The binder, a nanobody, covered a mostly helical surface of a bacterial DUF7417 domain-containing protein, where aromatic and aliphatic side chains lay among charged ones and exposed loop backbone. All structures and binding outcomes here were computed, and none was measured.

Target sequence: MNQKEIGDLIDSVIDYEMGEMPADKVTPFFQQLIDSGLAWSLQGFYGRHARSLIDSGLCHMDQGRRPNLSGS

Starting nanobody: QVQLVESGGGLVQPGGSLRLSCVASGFPDSDYPMNWFRQAPGKEREFVAGVLVVLNLPYYADSVKGRFTVSRDDAKNTVYLQMNSLKPEDTGVYYCKRYDVPRLTFLWGQGTQVTVSS

Predicted starting complex, target first:
Amino acid sequence: MNQKEIGDLIDSVIDYEMGEMPADKVTPFFQQLIDSGLAWSLQGFYGRHARSLIDSGLCHMDQGRRPNLSGS
Amino acid sequence: QVQLVESGGGLVQPGGSLRLSCVASGFPDSDYPMNWFRQAPGKEREFVAGVLVVLNLPYYADSVKGRFTVSRDDAKNTVYLQMNSLKPEDTGVYYCKRYDVPRLTFLWGQGTQVTVSS
């Protein structure tokens, strides 16, 4: 992410924590946190919330491709 | 069952003080942001105060800065609002708010009435 994109995401974190974020924007916001890796670096509730959204299919992890494991 | 319960409201004279509490019960996490809002008769709910957890900093609406102090006790899953130098314009129902992950929506408490009148 570039500097402007990081700044915009931090602004969104503040909006979320202030209760100013519309409810329909919360799931896309958490997707951005997951995509950037911030979900796992911020306060613990972010990671737990992000995990819950992934487990329920509302968010997804980036496709971190593993090497070909069938390479047998 | 999850819920937010506000308490500590009442009738006070101008210049008086009240301390509000919001207890979150049924939530597994005690580190979520919980914020204070208020609603005067005939008006929309407005933000009052909260703690920015990411920065560990209190944040206040301009109309209450210097008079109100927000704090939290994570061990009790409780947030407090100390209201000093109360004015008639502070009259309203005070609510706390937090996000409810399973329901994908913000949860509000039932509210506690604050009335500032002589």
């Amino acid at each position: 992410m570039n500097q402007k994109e990081i700044g915009d995401l931090i602004d969104s974190v503040i909006d979320y924590e202030m209760g100013e974020m519309p409810a329909d924007k919360v799931t896309p916001f958490f997707q951005q946190l997951i995509d950037s890796g911030l979900a796992w670096s911020l306060q613990g509730f972010y990671g737990r919330h992000a995990r819950s959204l992934i487990d329920s299919g509302l968010c997804h992890m980036d496709q971190g491709r593993r090497p070909n494991l069938s390479g047998s | 069952q999850v819920q937010l319960v506000e308490s500590g409201g009442g009738l006070v004279q101008p210049g008086g003080s009240l301390r509000l509490s919001c207890v979150a019960s049924g939530f597994p996490d005690s580190d979520y942001p919980m914020n204070w809002f208020r609603q005067a008769p005939g008006k929309e709910r407005e933000f009052v105060a909260g703690v920015l957890v990411v920065l560990n900093l209190p944040y206040y609406a301009d109309s209450v800065k210097g008079r109100f102090t927000v704090s939290r006790d994570d061990a009790k899953n409780t947030v407090y609002l100390q209201m000093n130098s109360l004015k008639p314009e502070d009259t309203g129902v005070y609510y706390c708010k937090r996000y409810d992950v399973p329901r994908l929506t913000f949860l509000w408490g039932q509210g506690t009435q604050v009335t500032v009148s002589s």

Residues are numbered sequentially along each chain, without an antibody numbering scheme. At the start, CDR1 lay against target Phe45 and Arg48, CDR2 chiefly against the stretch from Val13 to Met18, and CDR3 against Tyr16, His49 and their neighbours.

## Round 1: CDR2, position 53

The change p.Val53Lys was predicted to weaken binding. Binder Val53 had rested against target Gln43 and Phe45, with its backbone hydrogen-bonded to Glu17 and Gln43. The lysine variant could not be placed reliably, but a charge probably suited this partly aromatic site poorly.

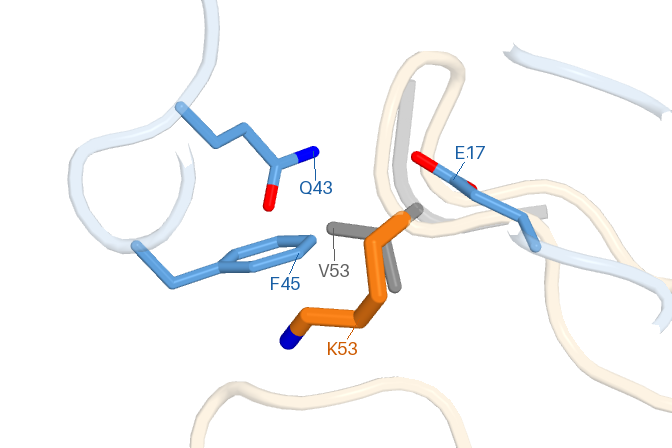
The p.Val53Lys change near target Glu17, Gln43 and Phe45, with the old side chain gray, the new one orange and target residues blue. The close-ups each come from a single predicted structure, whose polar contacts are dashed; the text counts only contacts that most of the models share.

## Round 2: CDR3, position 99

With p.Tyr99Leu, predicted affinity was lower. The binder's tyrosine had lain against target Tyr16 and Val26. No dependable pose emerged for leucine, which keeps the hydrophobicity but may have lacked the ring's reach and flat face.

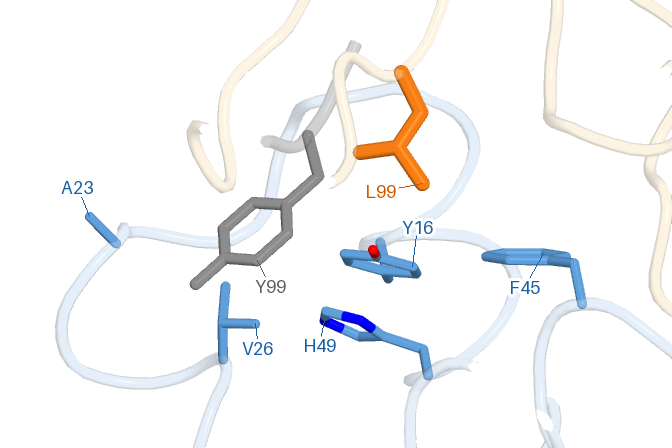
The p.Tyr99Leu change with target Tyr16, Ala23, Val26, Phe45 and His49.

## Round 3: CDR2, position 53

The p.Val53Asn variant scored far below the starting design, and its placement was uncertain. Asparagine is close to valine in size but polar. Since lysine had also fared badly, the site beside target Gln43 and Phe45 seemed to prefer a nonpolar side chain.

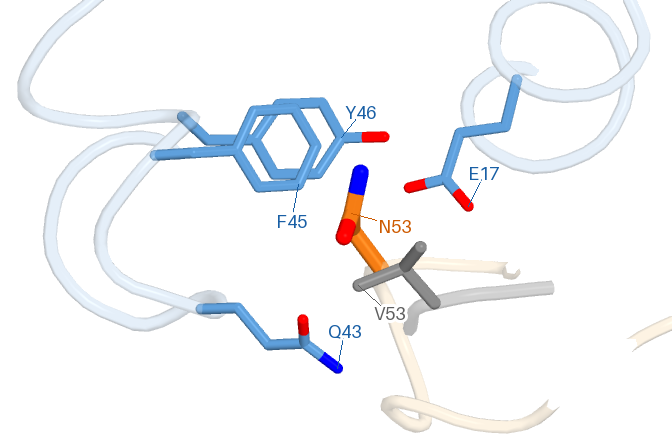
The p.Val53Asn change beside target Glu17, Gln43, Phe45 and Tyr46.

## Round 4: CDR1, position 33

Introducing p.Pro33Arg was predicted to destabilize the complex severely. The compact binder proline had sat against target Glu17 and Phe45. Arginine might in principle pair with that glutamate, but no convincing arrangement was found, perhaps because it was too long for the space.

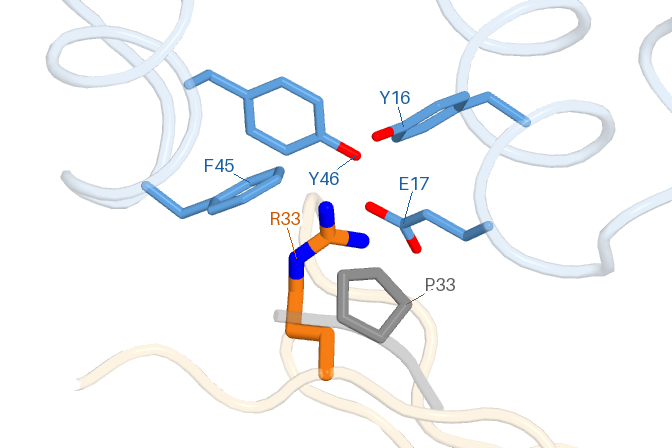
The p.Pro33Arg change among target Tyr16, Glu17, Phe45 and Tyr46.

## Round 5: CDR1 and CDR3

Together, p.Asp31Asn/p.Lys97Arg/p.Leu104Phe gave a much lower predicted affinity. Binder Asp31 had touched target Phe45 and formed a salt bridge with Arg48, Lys97 had hydrogen-bonded to the Gly19 backbone, and Leu104 had met Leu58. The variant removed a charge and enlarged two side chains. Its pose was unreliable, and no single change could be blamed.

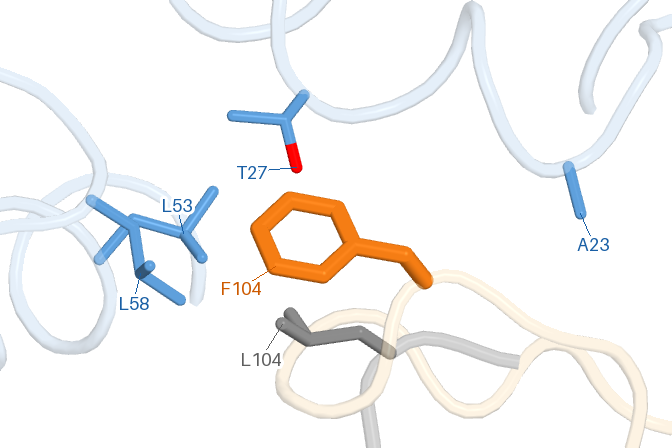
The p.Leu104Phe change with target Ala23, Thr27, Leu53 and Leu58.

## Round 6: CDR1, position 31

On its own, p.Asp31Val was predicted to weaken binding. Valine could not reproduce the binder aspartate's salt bridge to target Arg48, which may have mattered in this design. Without a trustworthy structure, the cause stayed open.

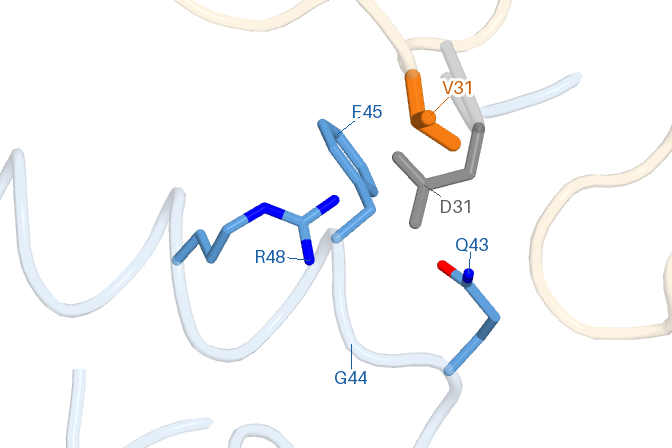
The p.Asp31Val change near target Gln43, Gly44, Phe45 and Arg48.

## Round 7: CDR3, position 101

The change p.Val101Leu was predicted to stabilize the complex, and the variant became the running best. Binder Val101 had touched only target His49, whereas leucine kept that contact and reached Leu53. The extra length plausibly buried more nonpolar surface along this helix. Binder Tyr32 also gained a hydrogen bond to His49.

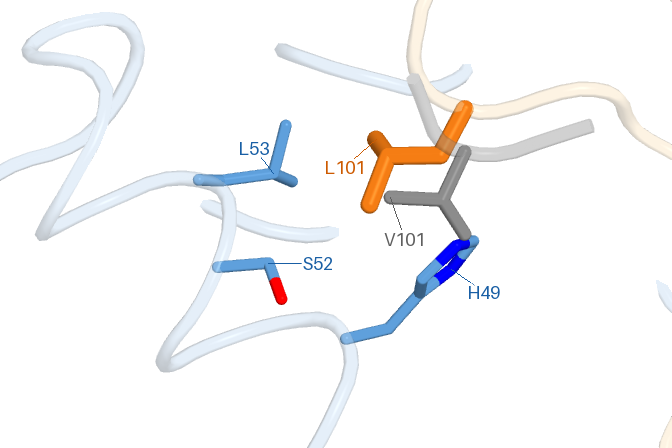
The p.Val101Leu change against target His49, Ser52 and Leu53.

## Round 8: CDR1, position 29

Predicted affinity was far lower with p.Asp29Gly. The binder aspartate had formed a salt bridge with target Arg48. Glycine removes that charge and allows more backbone freedom, and either could have contributed, although the model gave no firm pose to inspect.

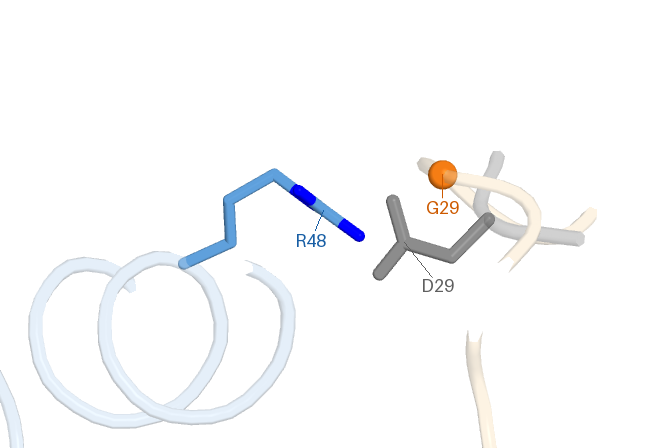
The p.Asp29Gly change beside target Arg48.

## Round 9: CDR3, position 106

The p.Phe106Trp variant scored above the running best and replaced it, carrying Leu101 along. Binder Phe106 had contacted target Tyr16, Ala23 and Val26. Tryptophan kept Tyr16 and Ala23, traded Val26 for Gly19 and Met21, and hydrogen-bonded to the Met21 backbone. A broader ring bearing an NH donor likely suited this mix of nonpolar surface and exposed backbone.

Elsewhere in the binder, Tyr99 gained packing and a backbone hydrogen bond at target Ala23 while leaving His49, and Asp29 replaced Tyr32 as a hydrogen-bond partner of His49.

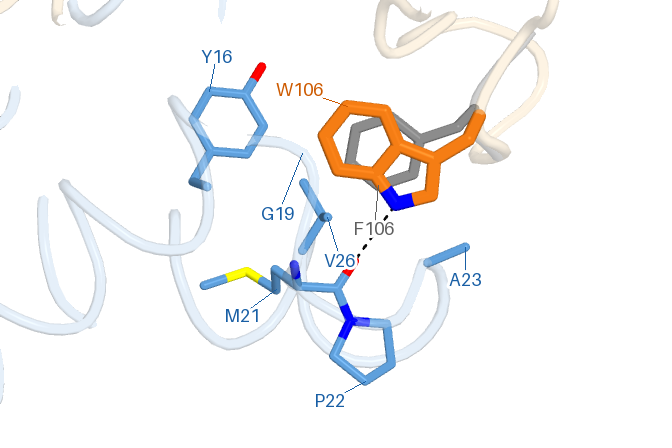
The p.Phe106Trp change with target Tyr16, Gly19, Met21, Pro22, Ala23 and Val26.

## Round 10: CDR1, position 32

By itself, p.Tyr32Glu was predicted to weaken binding sharply. Binder Tyr32 had nestled among target Tyr16, Phe45 and His49 and hydrogen-bonded to Tyr16, whereas glutamate retained only Phe45. Binder Asp29 also lost its hydrogen bond to His49, Asn35 left Met18, and Val53 left Phe45. New contacts from Asp29, Asp31 and Val53 apparently did not compensate.

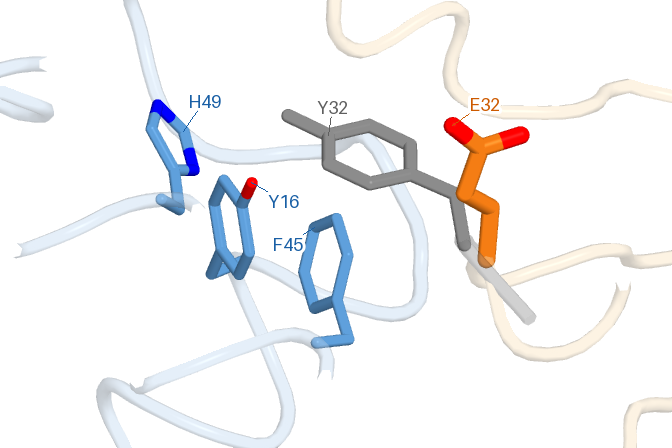
The p.Tyr32Glu change among target Tyr16, Phe45 and His49.

## Round 11: CDR1 and CDR2

The combination p.Tyr32Glu/p.Val53Leu/p.Leu57Met scored far above the running best, and all three changes were carried forward. Binder Glu32 again lacked tyrosine's contacts with target Tyr16, but this time it lay against both Phe45 and His49 and hydrogen-bonded to His49. Leu53 kept valine's Gln43 packing and backbone bond to Glu17, left Phe45, and added a backbone bond to Gln43. Neither residue at position 57 touched the target consistently.

Binder Pro33 also reached target Tyr16, while Asp29 settled against Arg48 and lost its bond to His49. Since Glu32 alone had done so poorly, one or both CDR2 changes presumably altered how the loops sat, but their contributions could not be separated.

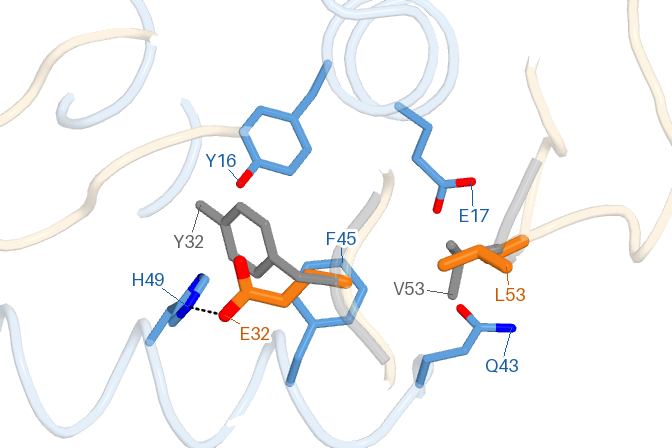
The p.Tyr32Glu/p.Val53Leu changes with target Tyr16, Glu17, Gln43, Phe45 and His49.

## Round 12: CDR1, position 32

Reversing the charge with p.Glu32Arg was predicted to destabilize the complex. Like glutamate, the binder arginine touched target Phe45 and His49 and hydrogen-bonded to His49, so the contacts did not explain the drop. A positive charge near target Arg48 was one possible cause.

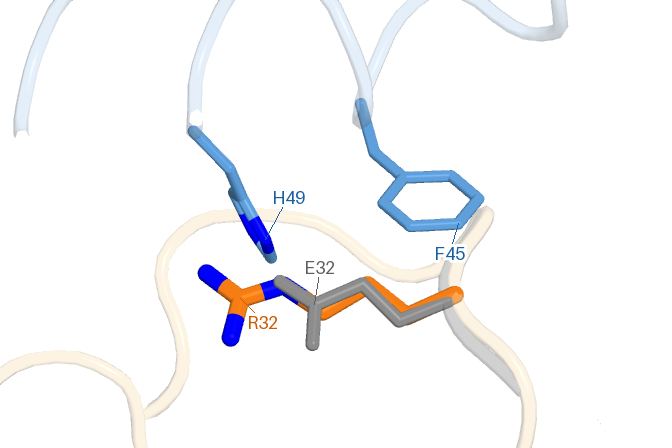
The p.Glu32Arg change against target Phe45 and His49.

## Round 13: CDR2, position 59

Predicted affinity was essentially unchanged by p.Tyr59Trp, which was not kept. Both binder rings rested on target Met18, and the larger one found no additional partner.

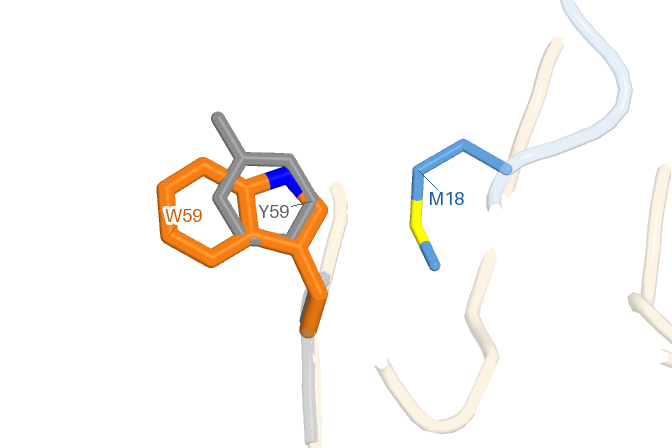
The p.Tyr59Trp change beside target Met18.

## Round 14: CDR1, position 31

The p.Asp31Ile variant scored about level with the running best, which stayed in place. Isoleucine gave up the salt bridge to target Arg48 and only grazed Phe45, so that bridge appeared dispensable here. The contacts did not show why the similar valine had been costly, though it had been tested in the starting design.

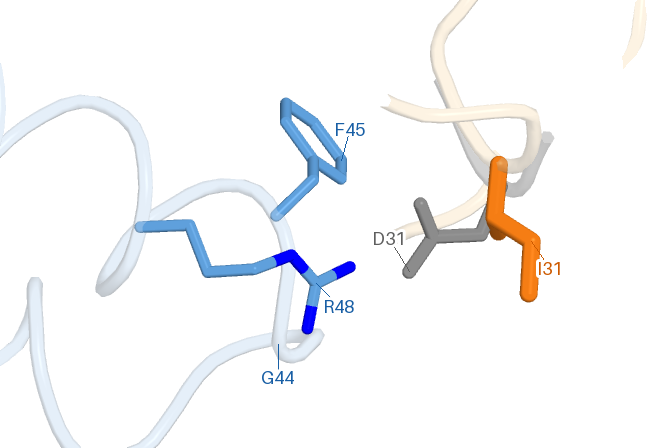
The p.Asp31Ile change near target Gly44, Phe45 and Arg48.

## Round 15: CDR2, position 52

With p.Leu52His, binding was predicted to weaken. Binder Leu52 had leaned on target Ile14, whereas histidine met Met18 instead. Binder Leu53 picked up Glu17 and Phe45, and Asp31 bonded to the Phe45 backbone. Exchanging an aliphatic contact for a polar ring probably cost more than these additions returned.

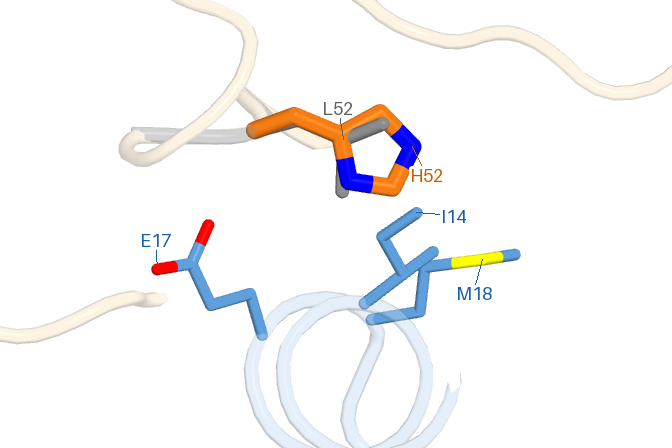
The p.Leu52His change with target Ile14, Glu17 and Met18.

## Round 16: CDR1, position 33

The change p.Pro33Val left the predicted stability of the complex about the same and was not adopted. Valine covered target Tyr16, Glu17 and Phe45 just as proline had, while neighbouring binder residues swapped some partners. Set beside the arginine result, this suggested that a small nonpolar side chain mattered more than proline's ring.

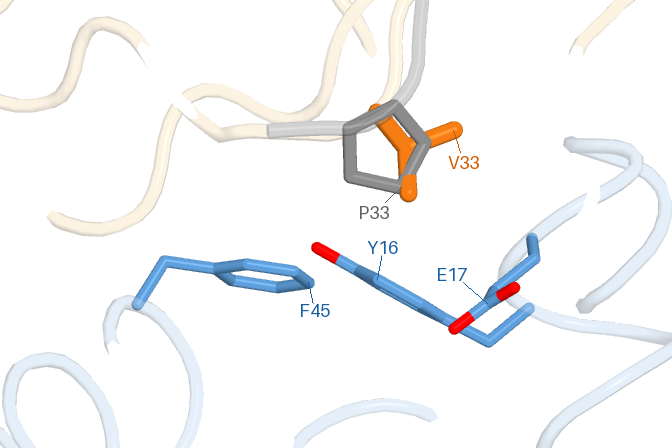
The p.Pro33Val change against target Tyr16, Glu17 and Phe45.

## Round 17: CDR2, position 59

For p.Tyr59Leu, predicted affinity hardly moved, and tyrosine was retained. Leucine still touched target Met18, while binder Leu52 gained Glu17 and Met18 and binder Leu53 lost its Gln43 packing. Position 59 apparently did not need an aromatic ring.

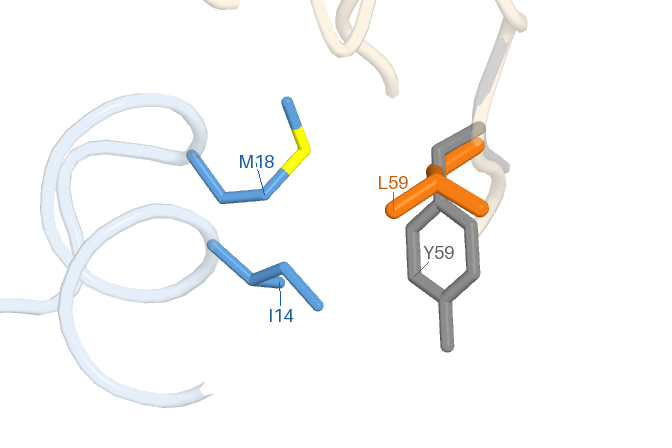
The p.Tyr59Leu change near target Ile14 and Met18.

## Round 18: CDR2, position 54

The p.Val54Lys variant scored below the running best. Binder Val54 had fitted against target Val13 and Glu17, with a backbone hydrogen bond to Glu17. Lysine lost all of this and merely brushed Gln43, forming no salt bridge with the glutamate. That loss probably outweighed a new bond from binder Asp31 to the Phe45 backbone.

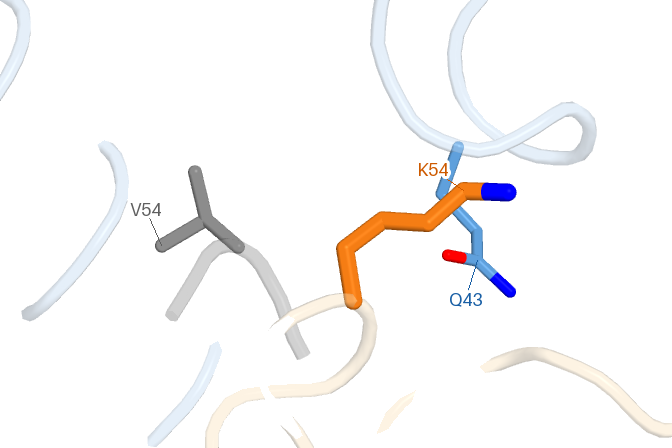
The p.Val54Lys change near target Gln43, with the old binder laid onto the new pose.

## The overall best design

The best design came from round 11 and carried p.Tyr32Glu/p.Val53Leu/p.Leu57Met/p.Val101Leu/p.Phe106Trp. It scored far above the start, with a confidently modelled interface in which framework Phe37 and Phe47 also touched target Glu20 and Met18, respectively.

Final nanobody: QVQLVESGGGLVQPGGSLRLSCVASGFPDSDEPMNWFRQAPGKEREFVAGVLLVLNMPYYADSVKGRFTVSRDDAKNTVYLQMNSLKPEDTGVYYCKRYDLPRLTWLWGQGTQVTVSS

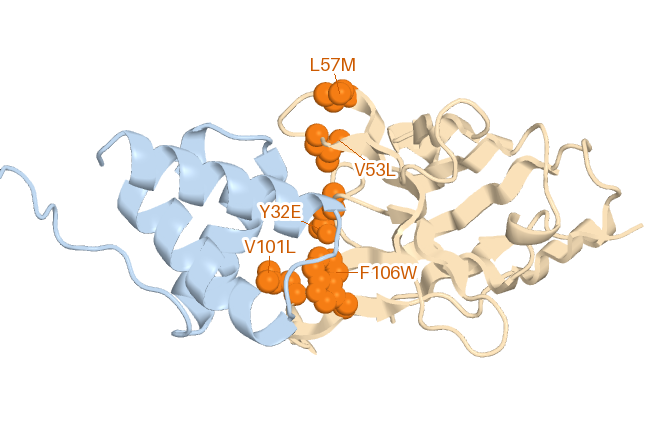
The whole final complex, with the target pale blue, the binder pale orange and side chains that differ from the start as orange spheres.

## What the predictions favored on this target

In CDR3, the predictions favored ample hydrophobic side chains: Leu101 against target His49 and Leu53, Tyr99 against Tyr16 and Val26, and Trp106 beside Tyr16, where it could also bond to the Met21 backbone.

Around target Glu17, they favored nonpolar binder residues: proline or valine at 33, leucine at 52, valine or leucine at 53, and valine at 54, with the backbones of 53 and 54 supplying hydrogen bonds. Every polar or positive replacement tried at these positions lowered predicted affinity, despite the nearby negative charge.

Near target Arg48 and His49, the predictions favored keeping binder Asp29 and avoiding arginine at 32. Glutamate at 32 was favored only in the company of Leu53 and Met57, so those three are best transferred together. Position 59 accepted each large hydrophobic residue tried, and position 31 tolerated isoleucine in the final design.